# Antibody Fv variants against a UPF0235 protein

The target was UPF0235 protein A2X36_14410 from unclassified Elusimicrobiota, or possibly one domain of it. The binding site lay across several β-strands and nearby loops, where hydrophobic side chains sat among charged, mostly basic ones.

Target sequence: MTGVPPRIEAAVFLKLRVHPGSKKDSIAKTGPDRYEISVRAPAENGRANAACLDLLGRELGVPPRSIRLIKGGKSPSKIVEVLQR

Starting antibody Fv, heavy-chain (VH) and light-chain (VL) variable domains: VH: EVQLQESGPSLVKPSQTLSLTCSVTGDTPTVDLWSWIRKFPGNKLEYMGYIENDDETFYHPSLKSRISITRDTSKNQYYLQLNSVTTEDTATYYCASTADNVWGAGTTVTVSS VL: DIVLTQSPATLSVTPGDSVSLSCRASQSVSDYLHWYQQKSHESPRLLIKYASILLSGIPSRFSGSGSGTDFTLSINSVETEDFGMYFCQQSKTDLPTFGGGTKLEIK

A model of the two together, with the target as the first chain:
Amino acid sequence: MTGVPPRIEAAVFLKLRVHPGSKKDSIAKTGPDRYEISVRAPAENGRANAACLDLLGRELGVPPRSIRLIKGGKSPSKIVEVLQR
Amino acid sequence: EVQLQESGPSLVKPSQTLSLTCSVTGDTPTVDLWSWIRKFPGNKLEYMGYIENDDETFYHPSLKSRISITRDTSKNQYYLQLNSVTTEDTATYYCASTADNVWGAGTTVTVSS
Amino acid sequence: DIVLTQSPATLSVTPGDSVSLSCRASQSVSDYLHWYQQKSHESPRLLIKYASILLSGIPSRFSGSGSGTDFTLSINSVETEDFGMYFCQQSKTDLPTFGGGTKLEIK
């Protein structure tokens, strides 16, 4: 009965603290579902959000399009959903 | 699992304040986004607003002058206050954690003299 | 705010028919568009998130498509339990908005 590995059926939600306009891009896991993210991109016009999702996608090993912003479009405190693949 | 239950008066007089309570039982939801949504006669839905875990609030522009959403974390409750109600505020009111897809059963409030 | 216009307002069908419900946004919501079902005396039930992702436990006869401003909910072979109200909801903006709804009723 060597089986298929278990699959996670539930959505994964992550809580982010984002620092736009930083001197360099960085990302650190600060808890089981928490990340602190600095991006060079400015806050306005969704540019920091896009840079944040790119950086998070690289950290998690998923494409950025698998990460959806749930809340915090204009806030440094953001909630994202990682879509199951 | 998270369960949500609305409570409050079923009848409110015009010009008074409508006050509703949402009680949270069971597990804590994974997303701290506590919403109030109402359904009018005629089956239209309105997203009234929400409160986040840091108490930041977001309100429908048509309600911003008379709505307040607050919470009491020690009681696992959050609240809707709607001032200066009219008969057009007659609706079924839902509390929800929409990101976690958890809804209360709804409570019907009639505004009438 | 973003206005969502649903059409038709009412769809009368016989069980077994296939139907499509339309939701049109006043400006692009990308794929931040979700579909709810609400039966009489029940709370809304999320069917589809992000235009096309079917929630666990929702029958496969439901599907969603579209992006930007034009979205469709499709029900392949309507069953008797499918009658009720259907709403689209956008979450592109910080405050979500709902469409006016489509009533699916038995002919």

All structures and binding outcomes described here were computational predictions, not measurements. Residues are numbered sequentially along each chain, without an antibody numbering scheme.

In the starting design, the heavy chain lay against target Phe13, Lys15, Lys71 and Ile79, while the light chain met target Arg68, Leu69, Glu81 and Leu83. Each variant was made from the best design so far and compared with it.

## The light chain around target Arg68

The light-chain edit D31K made predicted binding much weaker. Asp31, in CDR-L1, had formed a salt bridge with target Arg68, whereas the lysine variant could not be placed reliably on the target. Reversing the charge probably turned an attraction into a repulsion.

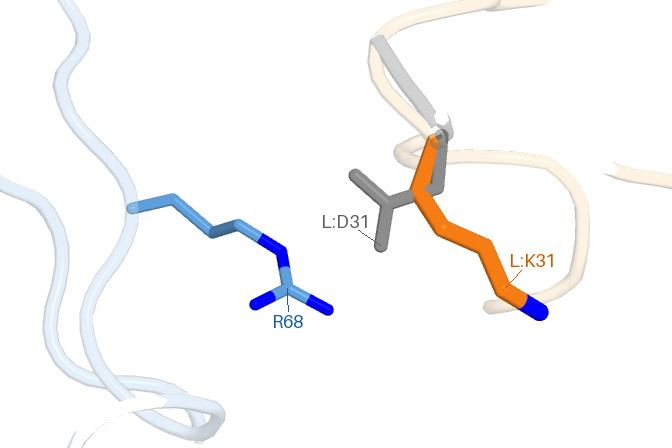
Light-chain D31K near target Arg68, overlaid on the earlier pose, with the old side chain gray, the new one orange and target residues blue. Only one of the repeated predictions is pictured each time, with dashes for its possible hydrogen bonds; some don't hold up in repeat predictions, and the text doesn't count them.

With heavy-chain Y50H and light-chain Y50E together, predicted affinity was much lower. Heavy-chain Tyr50, in CDR-H2, had only grazed target Lys71. Light-chain Tyr50, in CDR-L2, had rested against target Arg68 and Leu83 and hydrogen-bonded to Glu81. The variant had no dependable binding geometry. A glutamate would remove the ring and bring negative charge near Glu81, which made the light-chain edit the likelier cause, although the edits were not separated.

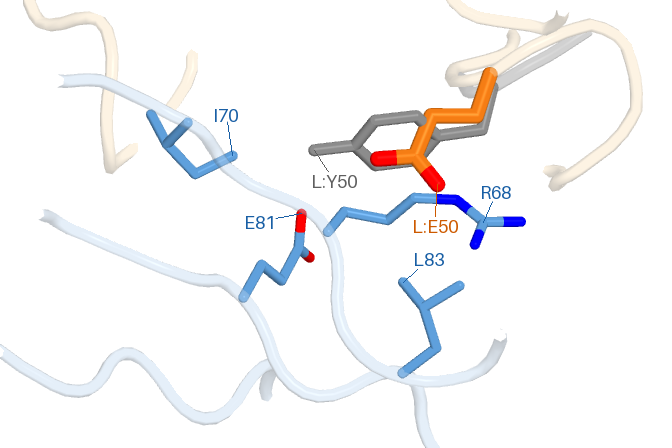
Light-chain Y50E, overlaid on the earlier pose, with target Arg68, Ile70, Glu81 and Leu83.

Light-chain D31G gave much weaker predicted binding. Glycine had no side chain to replace the aspartate's salt bridge to target Arg68, and the modelled complex was uncertain. Since this edit added no positive charge, repulsion was evidently not needed for a large loss at this position.

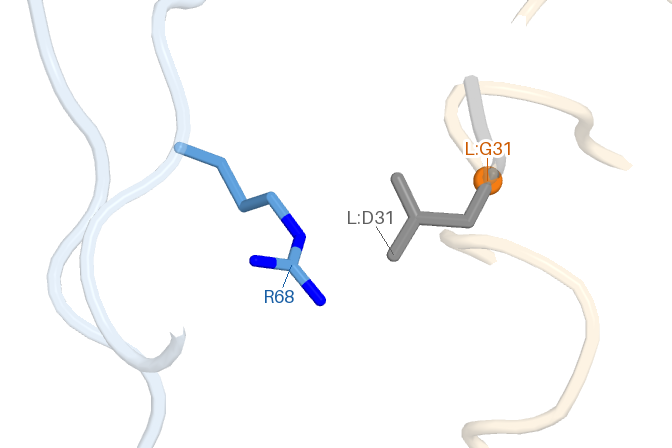
Light-chain D31G, overlaid on the earlier pose, with target Arg68.

Predicted affinity was also much lower for light-chain Y50R, which left no reliable pose. Arginine could in principle pair with target Glu81, but it would also stand beside Arg68 and lack the ring that had covered Arg68 and Leu83. Both charged replacements were consistent with a preference for tyrosine's combination of a flat surface and a hydrogen-bonding tip.

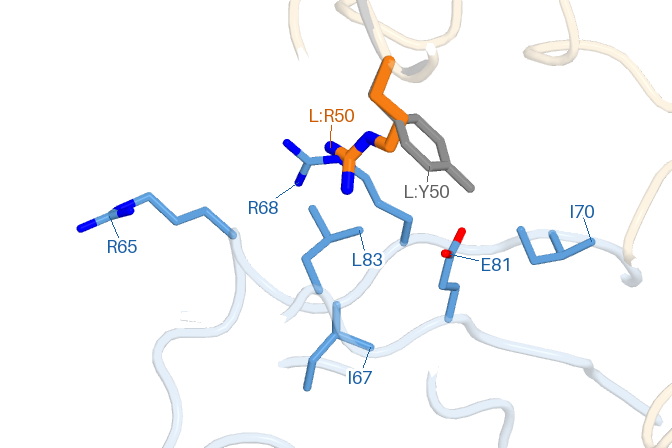
Light-chain Y50R, overlaid on the earlier pose, with target Arg65, Ile67, Arg68, Ile70, Glu81 and Leu83.

The light-chain D31S variant had much weaker predicted binding, and its position on the target was unresolved. Serine can form hydrogen bonds, but it is short and neutral and cannot make aspartate's salt bridge to target Arg68. Together with lysine and glycine, it pointed to a need for the carboxylate. The starting design remained the best design so far.

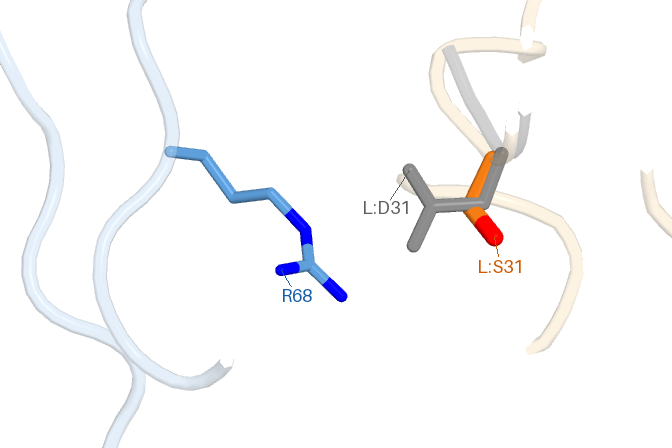
Light-chain D31S, overlaid on the earlier pose, with target Arg68.

## The CDR3 loops and neighboring light-chain contacts

Heavy-chain T98I combined with light-chain P96I gave higher predicted affinity, and both edits were carried forward. Neither position, in CDR-H3 and CDR-L3 respectively, touched the target consistently before or after. Elsewhere, light-chain Tyr32 gained packing against target Leu69, and light-chain Asp94 gained a hydrogen bond to the backbone of target Gly72. The isoleucines may have altered how the loops sat, but the contacts did not establish this, and neither edit could be credited alone.

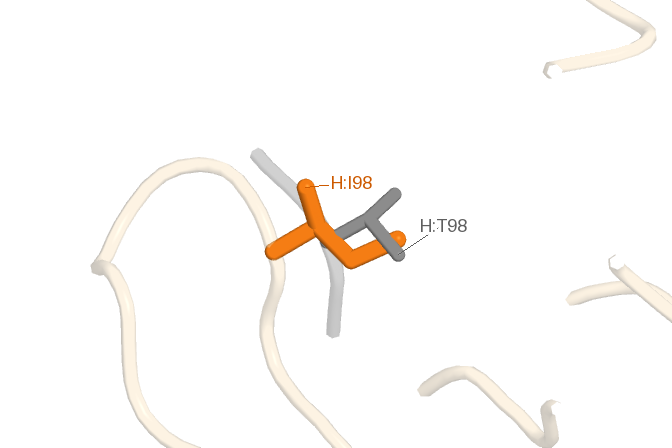
Heavy-chain T98I, with no target residue close enough to be drawn.

Predicted binding was weaker with the light-chain pair I53Q and D94E. In CDR-L2, Gln53 lay against target Ile8 as Ile53 had, while Glu94 lost the hydrogen bond to the Gly72 backbone. Light-chain Tyr50 gained packing on target Glu81, and light-chain Leu54 formed a backbone-to-backbone hydrogen bond with Ile8. Despite these added contacts, the variant was not kept.

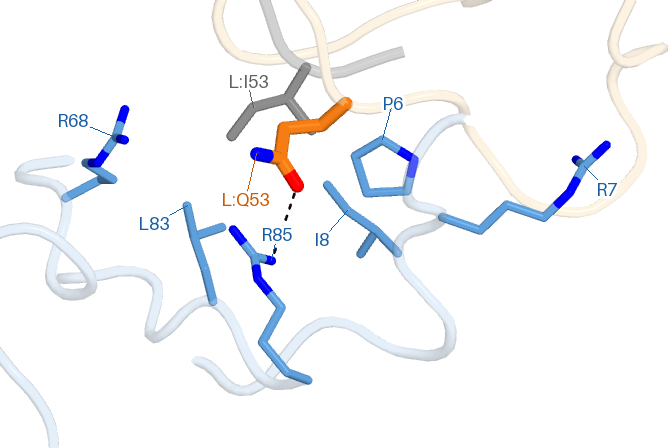
Light-chain I53Q with target Pro6, Arg7, Ile8, Arg68, Leu83 and Arg85.

On its own, light-chain D94E left predicted affinity about the same and was not adopted. The longer side chain again lost the bond to target Gly72, so that bond appeared dispensable. This implicated I53Q in the preceding loss, plausibly because a polar amide suited the hydrophobic target Ile8 less well than isoleucine did.

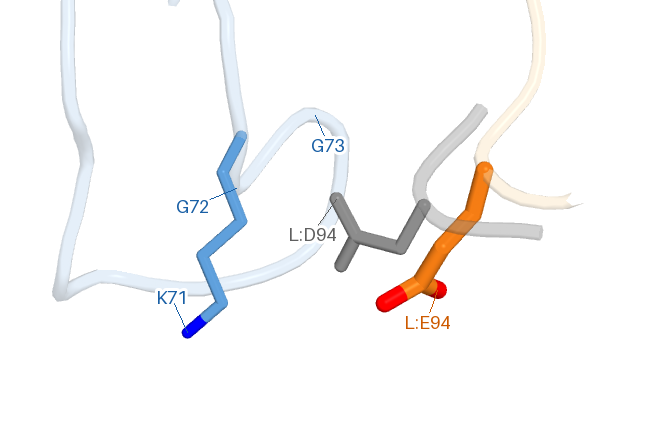
Light-chain D94E with target Lys71, Gly72 and Gly73.

## CDR-L1 and CDR-H3

Light-chain D31Q and Y32V together made predicted binding much weaker. Asp31 had paired with target Arg68, and Tyr32 had packed against Arg68 and Leu69 and hydrogen-bonded to the Leu69 backbone. No trustworthy complex emerged for the variant. Given the earlier edits at position 31, losing the negative charge could have been enough, so the cost of the valine remained unknown.

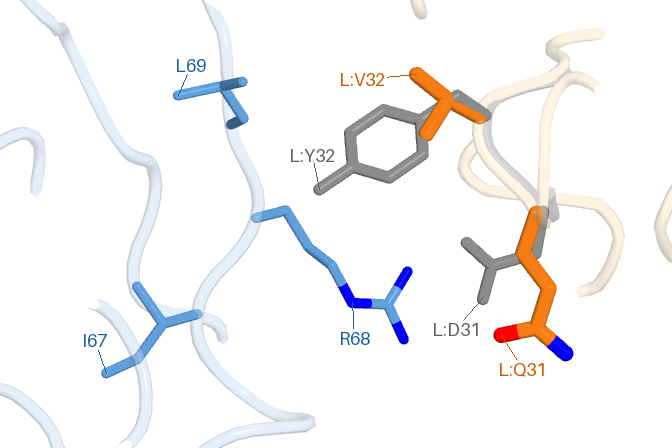
Light-chain D31Q and Y32V, overlaid on the earlier pose, with target Ile67, Arg68 and Leu69.

For heavy-chain A99F with light-chain Y32D, predicted affinity was essentially unchanged. Ala99, in CDR-H3, had contacted target Phe13 and Ile70, and phenylalanine extended this contact to Ile79. Light-chain Asp32 kept none of the tyrosine's contacts, and the bond from light-chain Asp94 to target Gly72 disappeared. Meanwhile, heavy-chain Thr30 gained a hydrogen bond to target Asp33, heavy-chain Val31 packed on Ile79, and heavy-chain Glu52 gained a salt bridge to Lys15.

Heavy-chain gains may have offset light-chain losses, or both edits may have mattered little. Neither was carried forward, but Tyr32 was evidently replaceable in this combination.

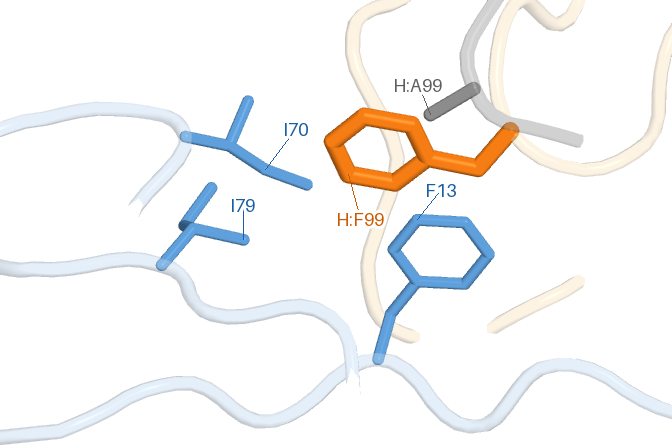
Heavy-chain A99F with target Phe13, Ile70 and Ile79, with the earlier binder overlaid on the new pose.

## The heavy chain around target Phe13, Lys15 and Lys71

Heavy-chain L33H led to much lower predicted affinity. Leu33, in CDR-H1, had been lying against target Ile79, whereas the histidine variant had no well-defined pose. A polar, rigid ring was probably a poor substitute for an aliphatic side chain on this hydrophobic patch.

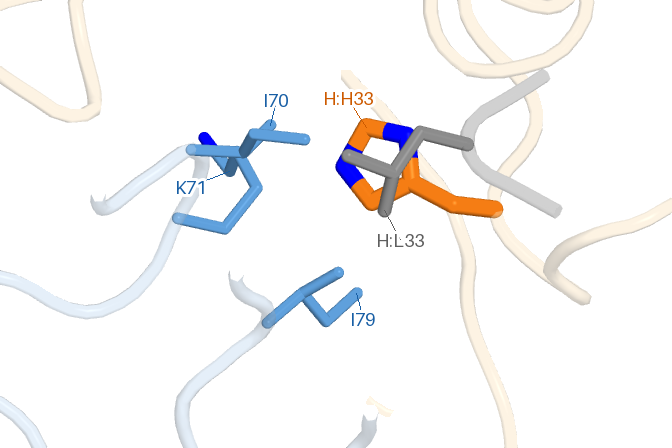
Heavy-chain L33H with target Ile70, Lys71 and Ile79.

Predicted binding was much stronger with heavy-chain E52D, and this variant became the best design so far. Glu52, in CDR-H2, had both packed against target Lys71 and formed a salt bridge with it. Aspartate, shorter by a methylene group, kept only the salt bridge. Heavy-chain Thr30 gained a hydrogen bond to target Asp33, and heavy-chain Val31 gained packing against Lys15 and Ile79. Light-chain Tyr32 stopped packing on target Arg68 and Leu69, and light-chain Asp94 lost its bond to Gly72.

The shorter acid may have let the heavy chain settle more favorably while preserving the charge pair. Similar CDR-H1 contacts had appeared in the A99F/Y32D variant without benefit, however, so they did not fully explain the gain.

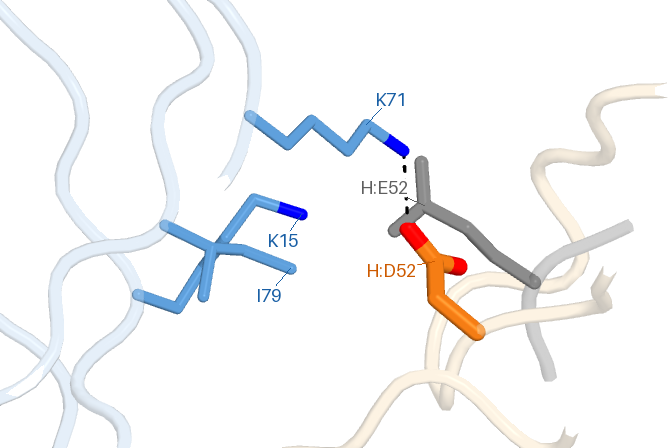
Heavy-chain E52D with target Lys15, Lys71 and Ile79.

The heavy-chain P29S variant had lower predicted affinity. Neither proline nor serine made lasting contact with the target, but the rest of CDR-H1 changed its contacts. Thr30 lost its hydrogen bond to target Asp33, and Val31 lost its packing on target Phe13 and Lys15. In exchange, heavy-chain Asp32 paired with Lys15 and packed on Ile79, and heavy-chain Leu33 packed on Lys71. Proline restricts backbone motion, and it may have held the loop in the more favorable arrangement.

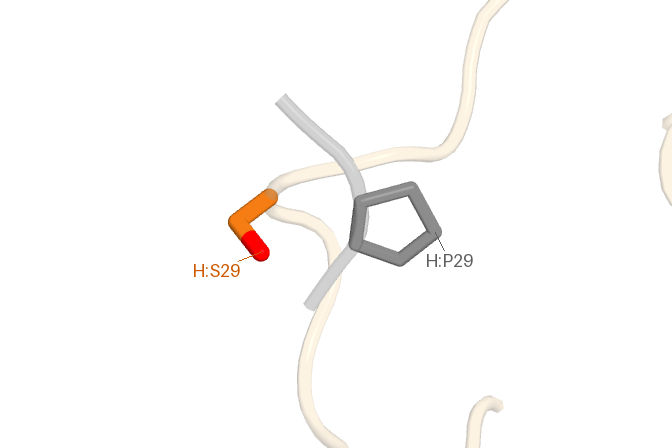
Heavy-chain P29S, with no target residue close enough to be drawn.

Combining heavy-chain D54R and A99W produced much weaker predicted binding. Asp54, in CDR-H2, had formed salt bridges with target Lys15 and Arg34, and Ala99 had sat against Phe13. The variant could not be positioned with any certainty. Arginine would face like charges, and tryptophan might have been too bulky, even though phenylalanine had been tolerated at position 99 in an earlier design. Either edit or both could have been responsible.

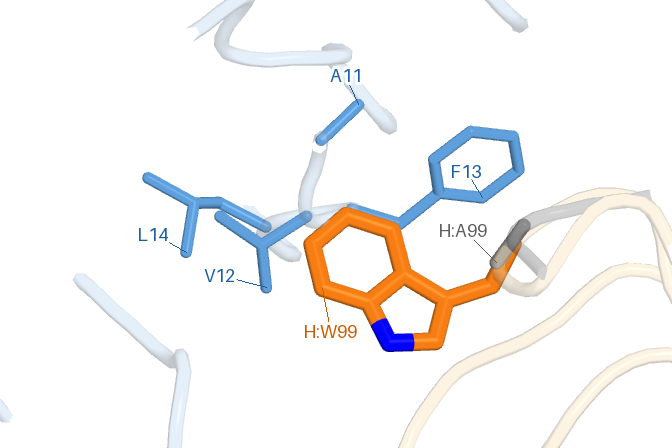
Heavy-chain A99W, overlaid on the earlier pose, with target Ala11, Val12, Phe13 and Leu14.

## CDR-L3

Light-chain S91T made no appreciable difference to predicted affinity and was not kept. Neither serine nor threonine engaged the target steadily, so the added methyl group apparently had little to act on.

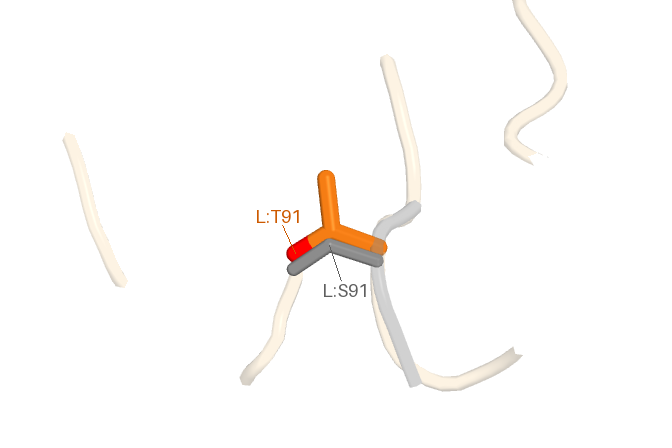
Light-chain S91T, with no target residue close enough to be drawn.

## The resulting interface

The best design overall carried heavy-chain E52D and T98I and light-chain P96I. Its predicted binding was much stronger than that of the starting design, and its interface was modelled with confidence.

Final sequences: VH: EVQLQESGPSLVKPSQTLSLTCSVTGDTPTVDLWSWIRKFPGNKLEYMGYIDNDDETFYHPSLKSRISITRDTSKNQYYLQLNSVTTEDTATYYCASIADNVWGAGTTVTVSS VL: DIVLTQSPATLSVTPGDSVSLSCRASQSVSDYLHWYQQKSHESPRLLIKYASILLSGIPSRFSGSGSGTDFTLSINSVETEDFGMYFCQQSKTDLITFGGGTKLEIK

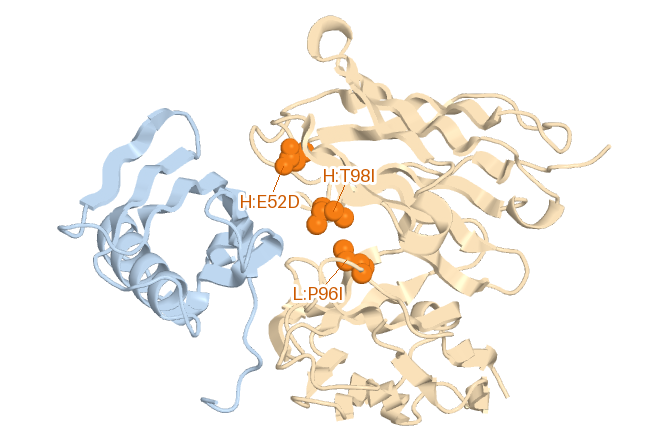
The final complex, with the target pale blue, the binder pale orange and side chains that differ from the start as orange spheres.

The predictions favored acidic side chains opposite the target's basic residues. Light-chain Asp31 paired with Arg68, and every variant that replaced it had much weaker predicted binding. At heavy-chain position 52, aspartate was preferred to glutamate opposite Lys71. Heavy-chain Glu56 also paired with Lys71, and heavy-chain Asp54 with Lys15 and Arg34, though neither was edited alone. The acidic target Glu81 was met by light-chain Lys49 and by the hydroxyl of light-chain Tyr50, whose ring covered Arg68 and Leu83.

Nonpolar side chains were favored on the hydrophobic patches. Heavy-chain Val31, Leu33, Ile98 and Ala99 together covered target Phe13, Ile70 and Ile79, with heavy-chain Pro29 probably supporting CDR-H1. Light-chain Ile53 lay along target Pro6, Arg7 and Ile8, beside backbone hydrogen bonds from CDR-L2.

The predictions argued against removing or reversing the charge at light-chain 31, replacing light-chain Tyr50 with a charged residue, putting histidine at heavy-chain 33 or putting serine at heavy-chain 29. Less directly, they disfavored glutamine at light-chain 53 and the combination of arginine at heavy-chain 54 with tryptophan at 99. Conservative edits at light-chain 91 and 94 were tolerated but offered no predicted gain.